Researcher: The target is a DUF1018 domain-containing protein from Thermodesulfovibrio.

Target sequence: MQNKGITKRQIKLIHTLKNRLGWDDLQYRMFLMENSPNFASSCLDLGEEVAESIIIKMRAEAVKKGLWQDYAKIKKYEALDGRERMATGAQLRKIEAMWKEICTVKDEKGRAKILRAMLWKKFKVSDLRFLEDYQVKKVIKMLEAMKQRSKNATNTLQAVR

Starting minibinder: NIDEGLTEEERRFIEEDRRQAEENRRQAEELAKLPPEELMRRAEENPASVFFVALALPIQLQQ

Structure prediction before any mutation:
């Protein structure tokens, strides 16, 4: 079974965030339905990947309202460390940095959109945050090859001069 | 089993979540008796009803 259900840790975080946001039942369930592909109205019906996405969005909303401390001093993706068989924050930061060096698109949102499309096409993963440990090595090798092709093209142009 | 290894507070959250979801489903079942045109009209006029209309439409399709 490829789809793992919501974990105990995720339930605790959703509960804490709901309380911090002060959401009543209707606000909470509408948020779940709006942000789940199966229109789940209970967190117990969420898959692990969807639940993680919801937690990220709830945390962002709480931070926006000053109800949750934004750990801006914490490195990007650091909160994702410790997940069983999943990519570490350091691995995700490395992938993102490599992609930034290769991609010609200047804005961050555009770069992320293209990367998500590549990950979906190659690995059936909707966002880099959901890469499994074993997939990280494959992604890095793919990006290294792309970087080398870009570097060779640049060197060829310079040599003609 | 997700219930195992949970604190009392976490168990109450899950129990309340299940109970409220069942209550909401019952309300959606009553709404599912209305024509789809009326359901959409209610959702357009009253944002609070959007949730219950969203639950009711799948029920109506099964009936």
């Amino acid at each position: 079974m490829q789809n793992k259900g919501i974990t105990k840790r995720q339930i605790k975080l959703i509960h804490t965030l709901k309380n911090r946001l002060g959401w009543d039942d209707l606000q909470y369930r509408m948020f779940l339905m709006e942000n789940s592909p199966n229109f789940a109205s209970s967190c117990l019906d969420l898959g692990e990947e969807v639940a993680e996405s919801i937690i990220i969005k709830m945390r962002a909303e709480a931070v926006k309202k000053g109800l949750w401390q934004d750990y801006a001093k914490i490195k990007k993706y650091e909160a994702l460390d410790g997940r069983e068989r999943m990519a570490t924050g350091a691995q995700l930061r490395k992938i993102e940095a490599m992609w930034k060096e290769i991609c010609t698109v200047k804005d961050e949102k555009g770069r992320a959109k293209i990367l998500r499309a590549m990950l979906w096409k190659k690995f059936k993963v909707s966002d880099l945050r959901f890469l499994e440990d074993y997939q990280v090595k494959k992604v890095i090798k793919m990006l290294e090859a792309m970087k080398q092709r870009s570097k060779n093209a640049t060197n060829t142009l310079q040599a003609v001069r | 089993n997700i219930d195992e290894g949970l604190t009392e507070e976490e168990r109450r959250f899950i129990e309340e979540d299940r109970r409220q979801a069942e209550e909401n489903r019952r309300q959606a079942e009553e709404l599912a008796k209305l024509p789809p045109e009326e359901l959409m009209r209610r959702a357009e006029e009253n944002p609070a009803s959007v949730f219950f209309v969203a639950l009711a439409l799948p029920i109506q399709l099964q009936q």

Modeller: All structures and outcomes here come from computational prediction, and none is measured.

Researcher: How does E9R/D17Q compare with the starting binder, our first template?

Modeller: It is predicted to underperform, so the template stays. Both mutations remove negative charges from the binder's first helix, but neither design has a reliable placement on the target, so contacts cannot explain the drop.

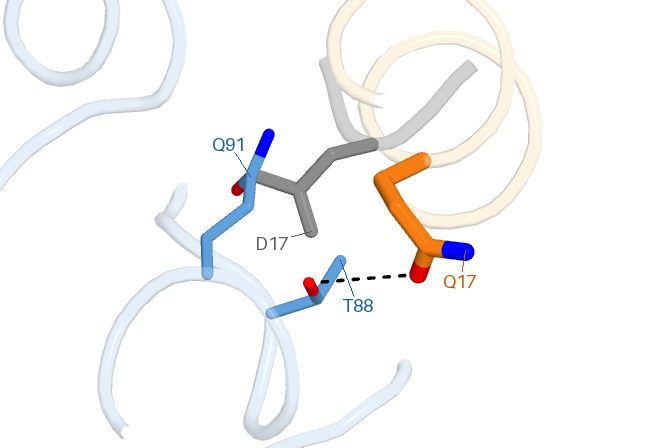
D17Q near target Thr88 and Gln91, with the old binder laid onto the new pose, the old side chain gray, the new one orange and target residues blue. Only one of the repeated predictions is pictured each time, with dashes for its possible hydrogen bonds; some don't hold up in repeat predictions, and the text doesn't count them.

Researcher: How does F13S/V50P change affinity?

Modeller: It lowers predicted affinity. The first helix loses an aromatic side chain, and the third gains a proline that may distort it. The binding arrangement is still uncertain, so that explanation rests on general chemistry.

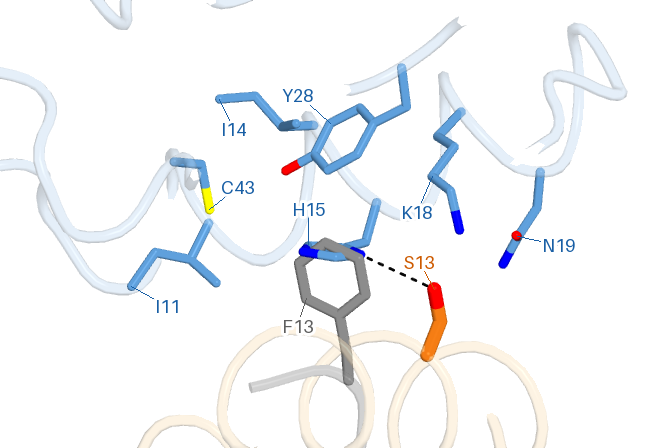
F13S with nearby target residues including Ile11, His15 and Tyr28.

Researcher: Where does L6Q/E10F rank against the template?

Modeller: About level in the predictions, and it is not kept. A loop position becomes polar and a first-helix position aromatic, without a dependable pose emerging.

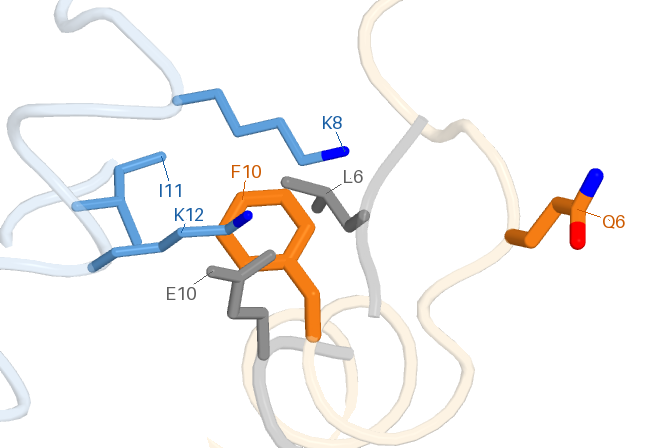
L6Q/E10F with target Lys8, Ile11 and Lys12.

Researcher: How does L6A/F13L perform?

Modeller: It is predicted to outperform the template and replaces it. The binder now has a defined pose, with its Leu13 against target Lys12 and His15, while its Ala6 makes no consistent contact. Leucine may fit there more easily than a bulky ring, though either mutation could be responsible.

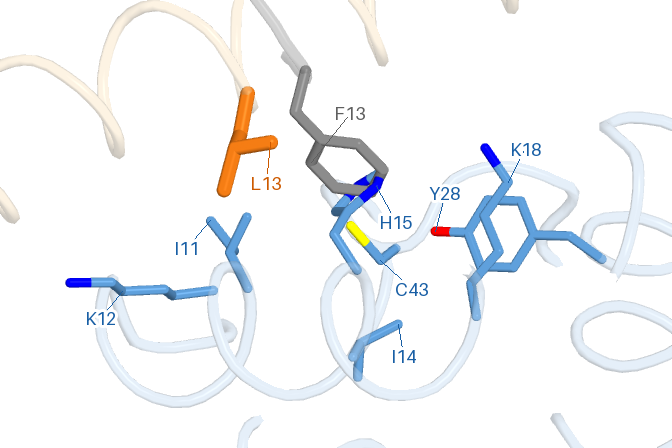
F13L with surrounding target residues including Ile11, Lys12 and His15.

Researcher: What does L13I/Q20K do to affinity?

Modeller: It raises predicted affinity, and both mutations carry forward. Binder Ile13 keeps the contacts with target Lys12 and His15. Further along the helix, Gln20 touches target Asp25 and Arg29, whereas Lys20 touches only Asp25, whose negative charge may suit it. The binder's opening loop also engages target Lys8, through Ala6 and a hydrogen bond from the Ile2 backbone. The two mutations' shares cannot be separated.

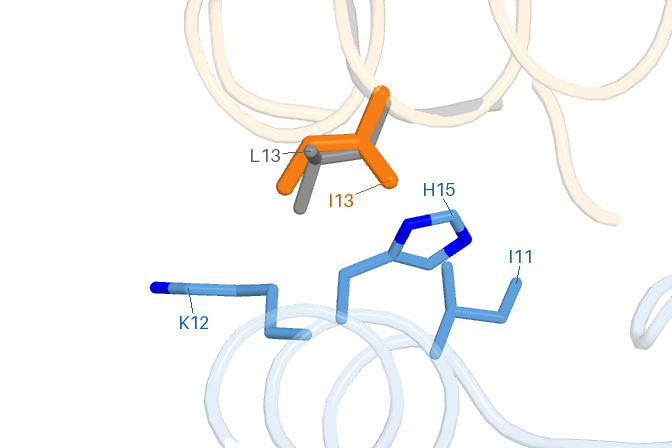
L13I with target Ile11, Lys12 and His15.

Researcher: How should E10Q/F52L be ranked?

Modeller: Far below the template in predicted binding. In the template, binder Glu10 lies against target Lys8 and Lys12, and binder Phe52, in the third helix, meets target Leu26. The variant has no reliable pose. Losing an acid beside two lysines could matter, as could shrinking a hydrophobic contact.

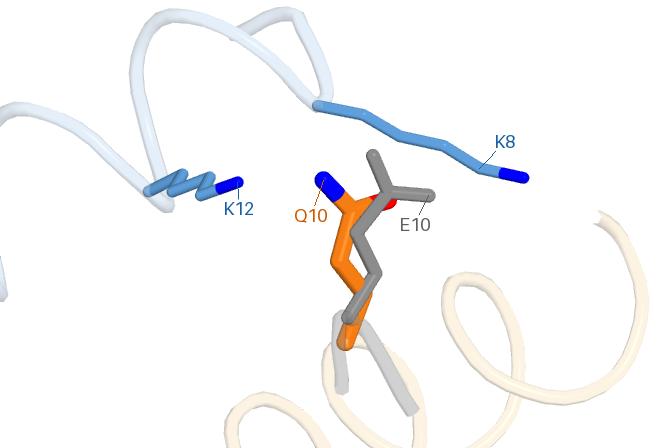
E10Q with target Lys8 and Lys12.

Researcher: How does I14P/F51I compare with the template?

Modeller: It is expected to do far worse. Binder Ile14 touches target Ile11 and Leu44, while proline keeps only Leu44 and may strain the first helix. Binder Phe51 spans target Leu26, Arg29, Met30, Met33 and Ser41, and isoleucine misses Ser41. Although binder Asp17 gains contacts, binder Ile2 loses its hold on target Thr7 and Lys8.

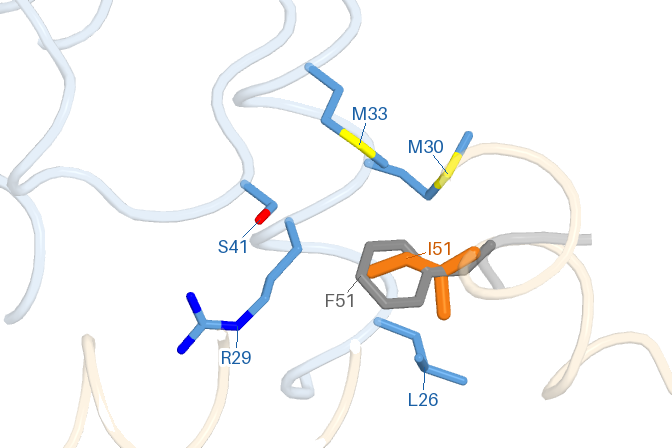
F51I with target Leu26, Arg29, Met30, Met33 and Ser41.

Researcher: How does affinity respond to A6V/F51L?

Modeller: It is predicted to fall. The binder's loop loses the position 6 contact with target Lys8, along with its Ile2 contacts. Binder Leu51 still meets target Leu26, Arg29 and Met30, but no longer Met33 or Ser41, suggesting that a ring covers this largely hydrophobic patch better. A new contact between binder Ala54 and target Met30 apparently does not compensate.

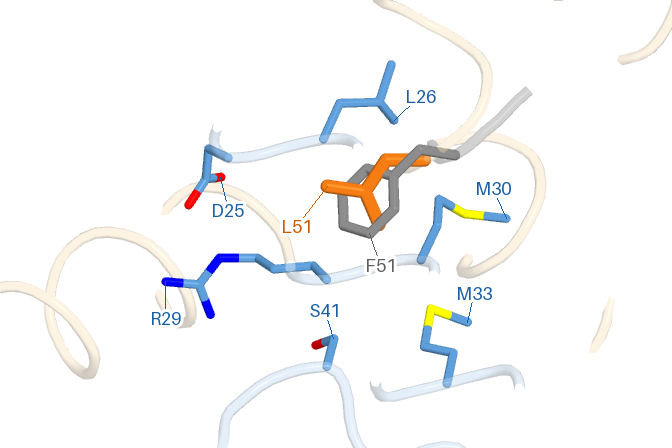
F51L with target residues including Leu26, Arg29, Met30, Met33 and Ser41.

Researcher: Where does E10Y/D17S stand?

Modeller: Far below the template, as modelled, and without a dependable pose. In the template, binder Asp17 hydrogen-bonds to target His15, Tyr28 and Ser42, and makes both a salt bridge and a backbone hydrogen bond with target Arg29. Serine is shorter and neutral, so it probably cannot sustain that network. Tyrosine at binder position 10 also removes an acid beside the target's lysines.

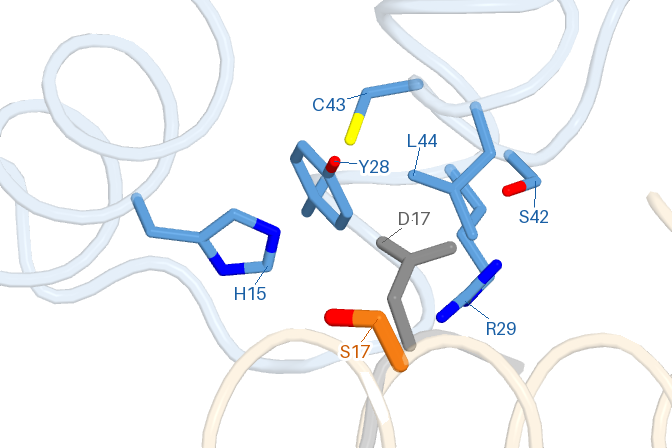
D17S laid onto the template's pose, with target residues including His15, Tyr28, Arg29 and Ser42.

Researcher: How does the binder fare with I13V/L55P?

Modeller: It is predicted to fare far worse, and its placement becomes uncertain. Valine offers less surface than isoleucine to target Lys12 and His15. Proline replaces the leucine that rests on target Met33 and, lacking a backbone amide hydrogen, may also disrupt the binder's third helix.

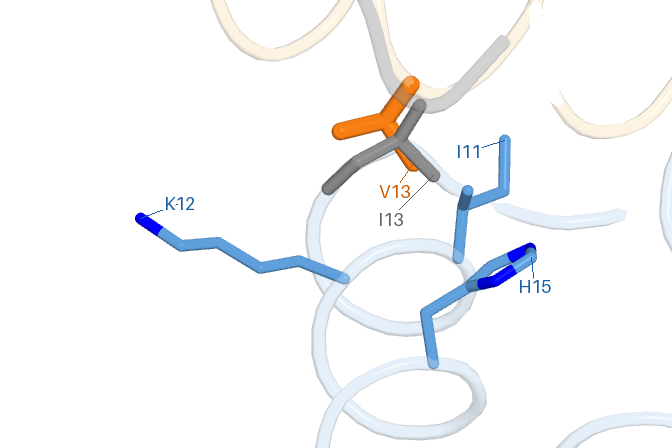
I13V with target Ile11, Lys12 and His15.

Researcher: Does R18M/A48I alter affinity?

Modeller: It lowers predicted affinity sharply. Binder Met18 touches target Leu44 as the arginine does, and binder Ile48 sits against target Leu26, which alanine only grazes. These local contacts do not explain the loss. Binder Ile2 does come away from target Thr7 and Lys8, for no obvious reason.

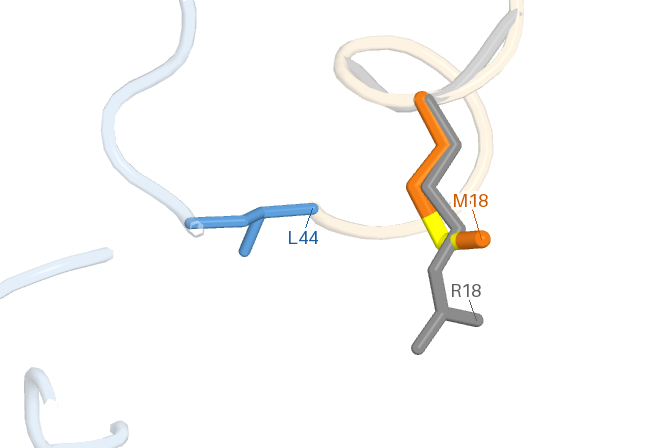
R18M with target Leu44.

Researcher: How does G5D/I13M rank?

Modeller: Far below the template in computed binding. Binder Gly5 brushes target Lys8, but aspartate finds no lasting partner despite its complementary charge. Binder Met13 keeps target Lys12 and His15 and adds Ile11, yet the binder's Ile2 contacts disappear. The loop may need glycine's flexibility, or the longer methionine may displace it.

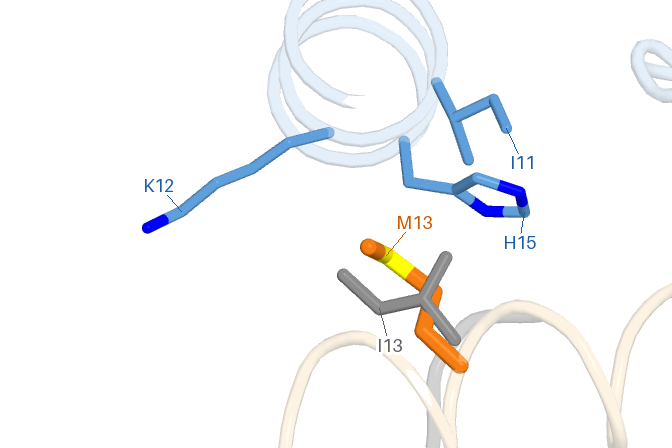
I13M with target Ile11, Lys12 and His15.

Researcher: How does E9I/E10D measure up?

Modeller: It is predicted to underperform the template. Binder Glu9 forms a salt bridge with target Lys12, whereas isoleucine there makes no stable contact. Binder Asp10 takes over the bridge but lacks glutamate's contact with target Lys8, and binder Ile2 disengages too. One short acid seems a poor substitute for the longer pair.

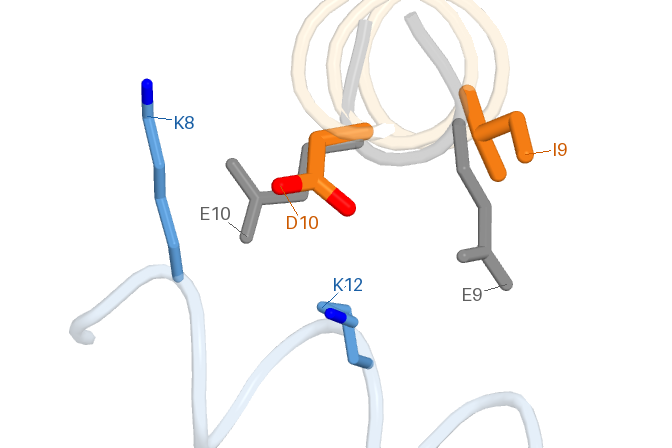
E9I/E10D with target Lys8 and Lys12.

Researcher: What happens to affinity with E9K/D17V?

Modeller: It is expected to drop steeply, and no clear pose remains. The binder gives up the acids that pair with target Lys12 and Arg29. Lysine may repel the former, while valine's side chain can make none of aspartate's hydrogen bonds.

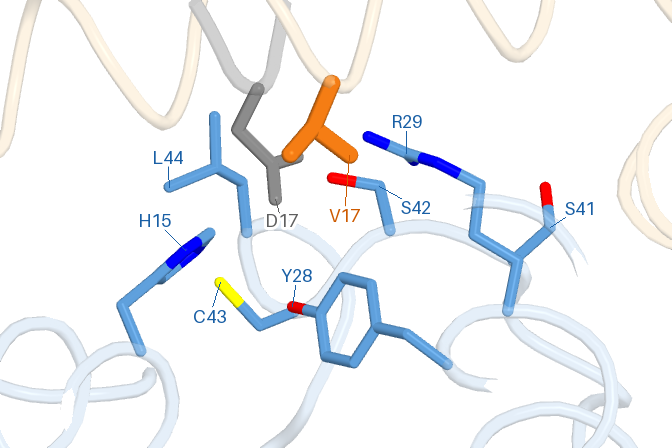
D17V laid onto the template's pose, with target residues including His15, Tyr28, Arg29 and Ser42.

Researcher: Where would you place A6L/I14V?

Modeller: Below the template in predicted binding. Binder Leu6 keeps the contact with target Lys8, which gains a hydrogen bond from the binder's Gly5 backbone. However, the smaller Val14 retains target Leu44 without reaching Ile11, and binder Asp17 loses its hydrogen bonds to target His15 and Tyr28. Full packing at position 14 may help align the neighbouring polar network.

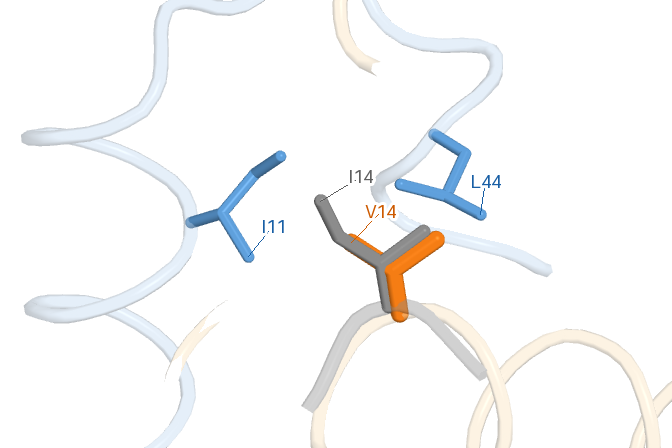
I14V with target Ile11 and Leu44.

Researcher: How does D17T/K20Q perform against the template?

Modeller: Far worse, according to the prediction, with no trustworthy pose. Threonine can hydrogen-bond but cannot replace aspartate's salt bridge to target Arg29, and glutamine removes the positive charge beside target Asp25. Either could weaken the charge complementarity along the binder's first helix.

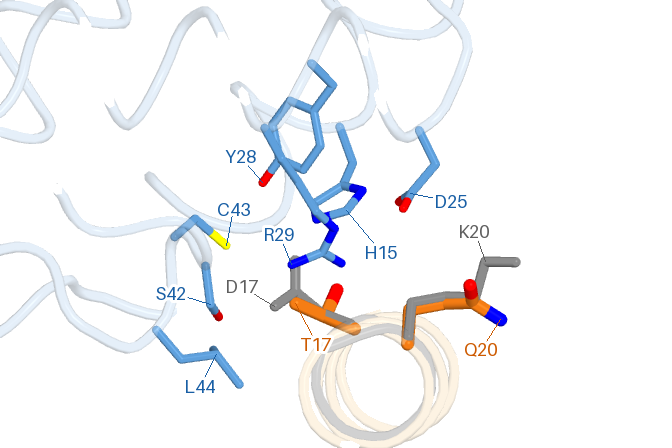
D17T/K20Q laid onto the template's pose, with target residues including His15, Asp25, Tyr28 and Arg29.

Researcher: How does K20Q/L55A affect affinity?

Modeller: It greatly reduces predicted affinity, leaving the placement unresolved even with binder Asp17 present. The lysine beside target Asp25 is gone, and alanine probably cannot reach target Met33 as leucine does. Since K20Q again has a partner mutation, its own cost is unknown.

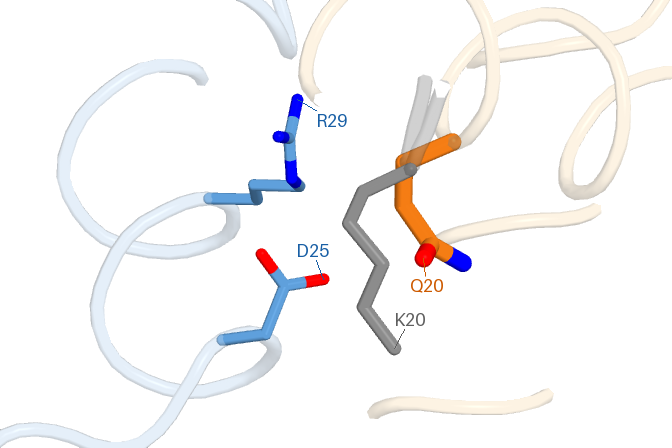
K20Q laid onto the template's pose, with target Asp25 and Arg29.

Researcher: How should A54K/P58I be ranked?

Modeller: Far above the template in predicted binding, and it becomes the new template. Binder Ala54 only grazes target Met33, whereas Lys54 lies along Met30 and Met33 and forms a salt bridge with target Glu34. Lysine plausibly suits this spot because its hydrocarbon stem covers the methionines while its charged tip reaches the acid.

Binder Pro58 has no consistent contact, but Ile58 meets target Phe39, and removing proline may also steady the third helix. Binder Asp17 stops touching target Leu44, apparently a tolerable loss. Both mutations add contacts, so neither gets sole credit.

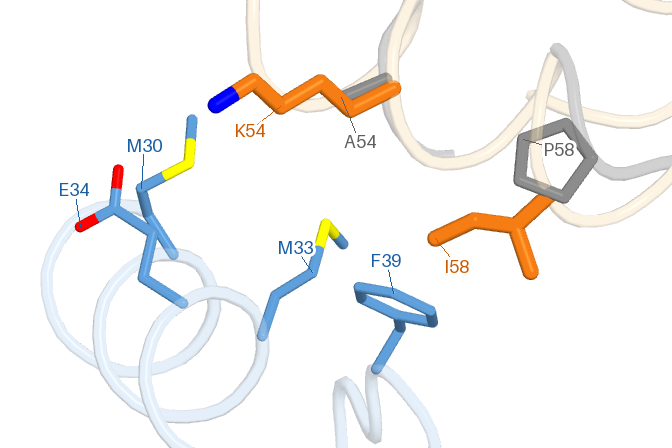
A54K/P58I with target Met30, Met33, Glu34 and Phe39.

Researcher: How does I13S/F51Y compare with that template?

Modeller: It is predicted to underperform by a wide margin. Binder Ile13 rests on target His15, which serine scarcely reaches. Binder Tyr51 keeps most of phenylalanine's packing and hydrogen-bonds to target Ser41, and binder Glu10 gains a salt bridge to target Lys12. The loop, however, loses its Ile2 contacts with target Thr7 and Ile11 and its Glu4 backbone bond to target Lys8. Lost packing may outweigh the new polar bonds, though tyrosine's own effect is not isolated.

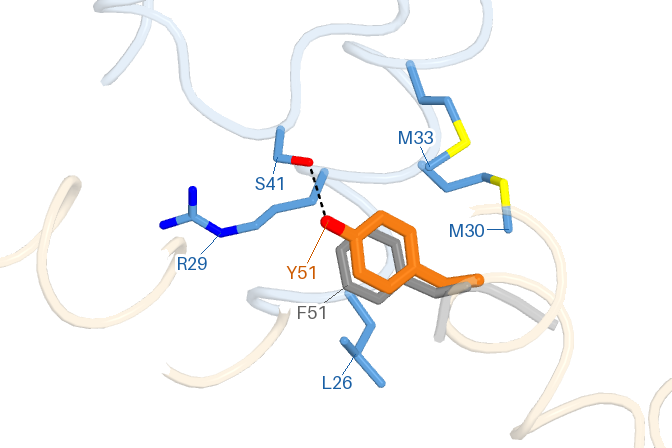
F51Y with target Leu26, Arg29, Met30, Met33 and Ser41.

Researcher: Which design is best overall?

Modeller: The one carrying L6A/F13I/Q20K/A54K/P58I relative to the start. It is predicted to bind far better than the starting binder, and its interface is modelled with confidence.

Final sequence: NIDEGATEEERRIIEEDRRKAEENRRQAEELAKLPPEELMRRAEENPASVFFVKLALIIQLQQ

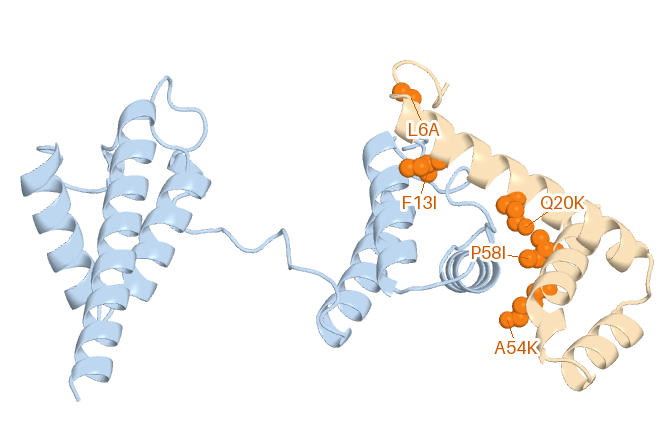
The final complex, with the target pale blue, the binder pale orange and side chains that differ from the start as orange spheres.

Researcher: What does this target want from a binder?

Modeller: Because the mutations come in pairs, preferences at single positions are inferences. On the binder's first helix, the predictions favor Asp17 for the polar site formed by target His15, Tyr28, Arg29 and Ser42. They favor glutamates at 9 and 10 beside target Lys12 and Lys8, and lysine at 20 beside target Asp25. Isoleucines supply the packing, at 13 against target His15 and at 14 against target Ile11 and Leu44.

On the third helix, they favor broad hydrophobic coverage. Binder Phe51 spans the patch around target Leu26, Met30 and Met33, supported by binder Val50, Phe52 and Leu55. Lysine at 54 and isoleucine at 58 extend the interface to target Glu34 and Phe39. The opening loop does best with small residues at 5 and 6 and its Ile2 lying against target Thr7, Lys8 and Ile11.

The predictions argue against putting proline into the helices, replacing the acids at 9 or 17, and trimming the hydrophobic side chains of this interface. They also argue against trusting a new local contact when it comes with a loosened loop or a broken Asp17 network.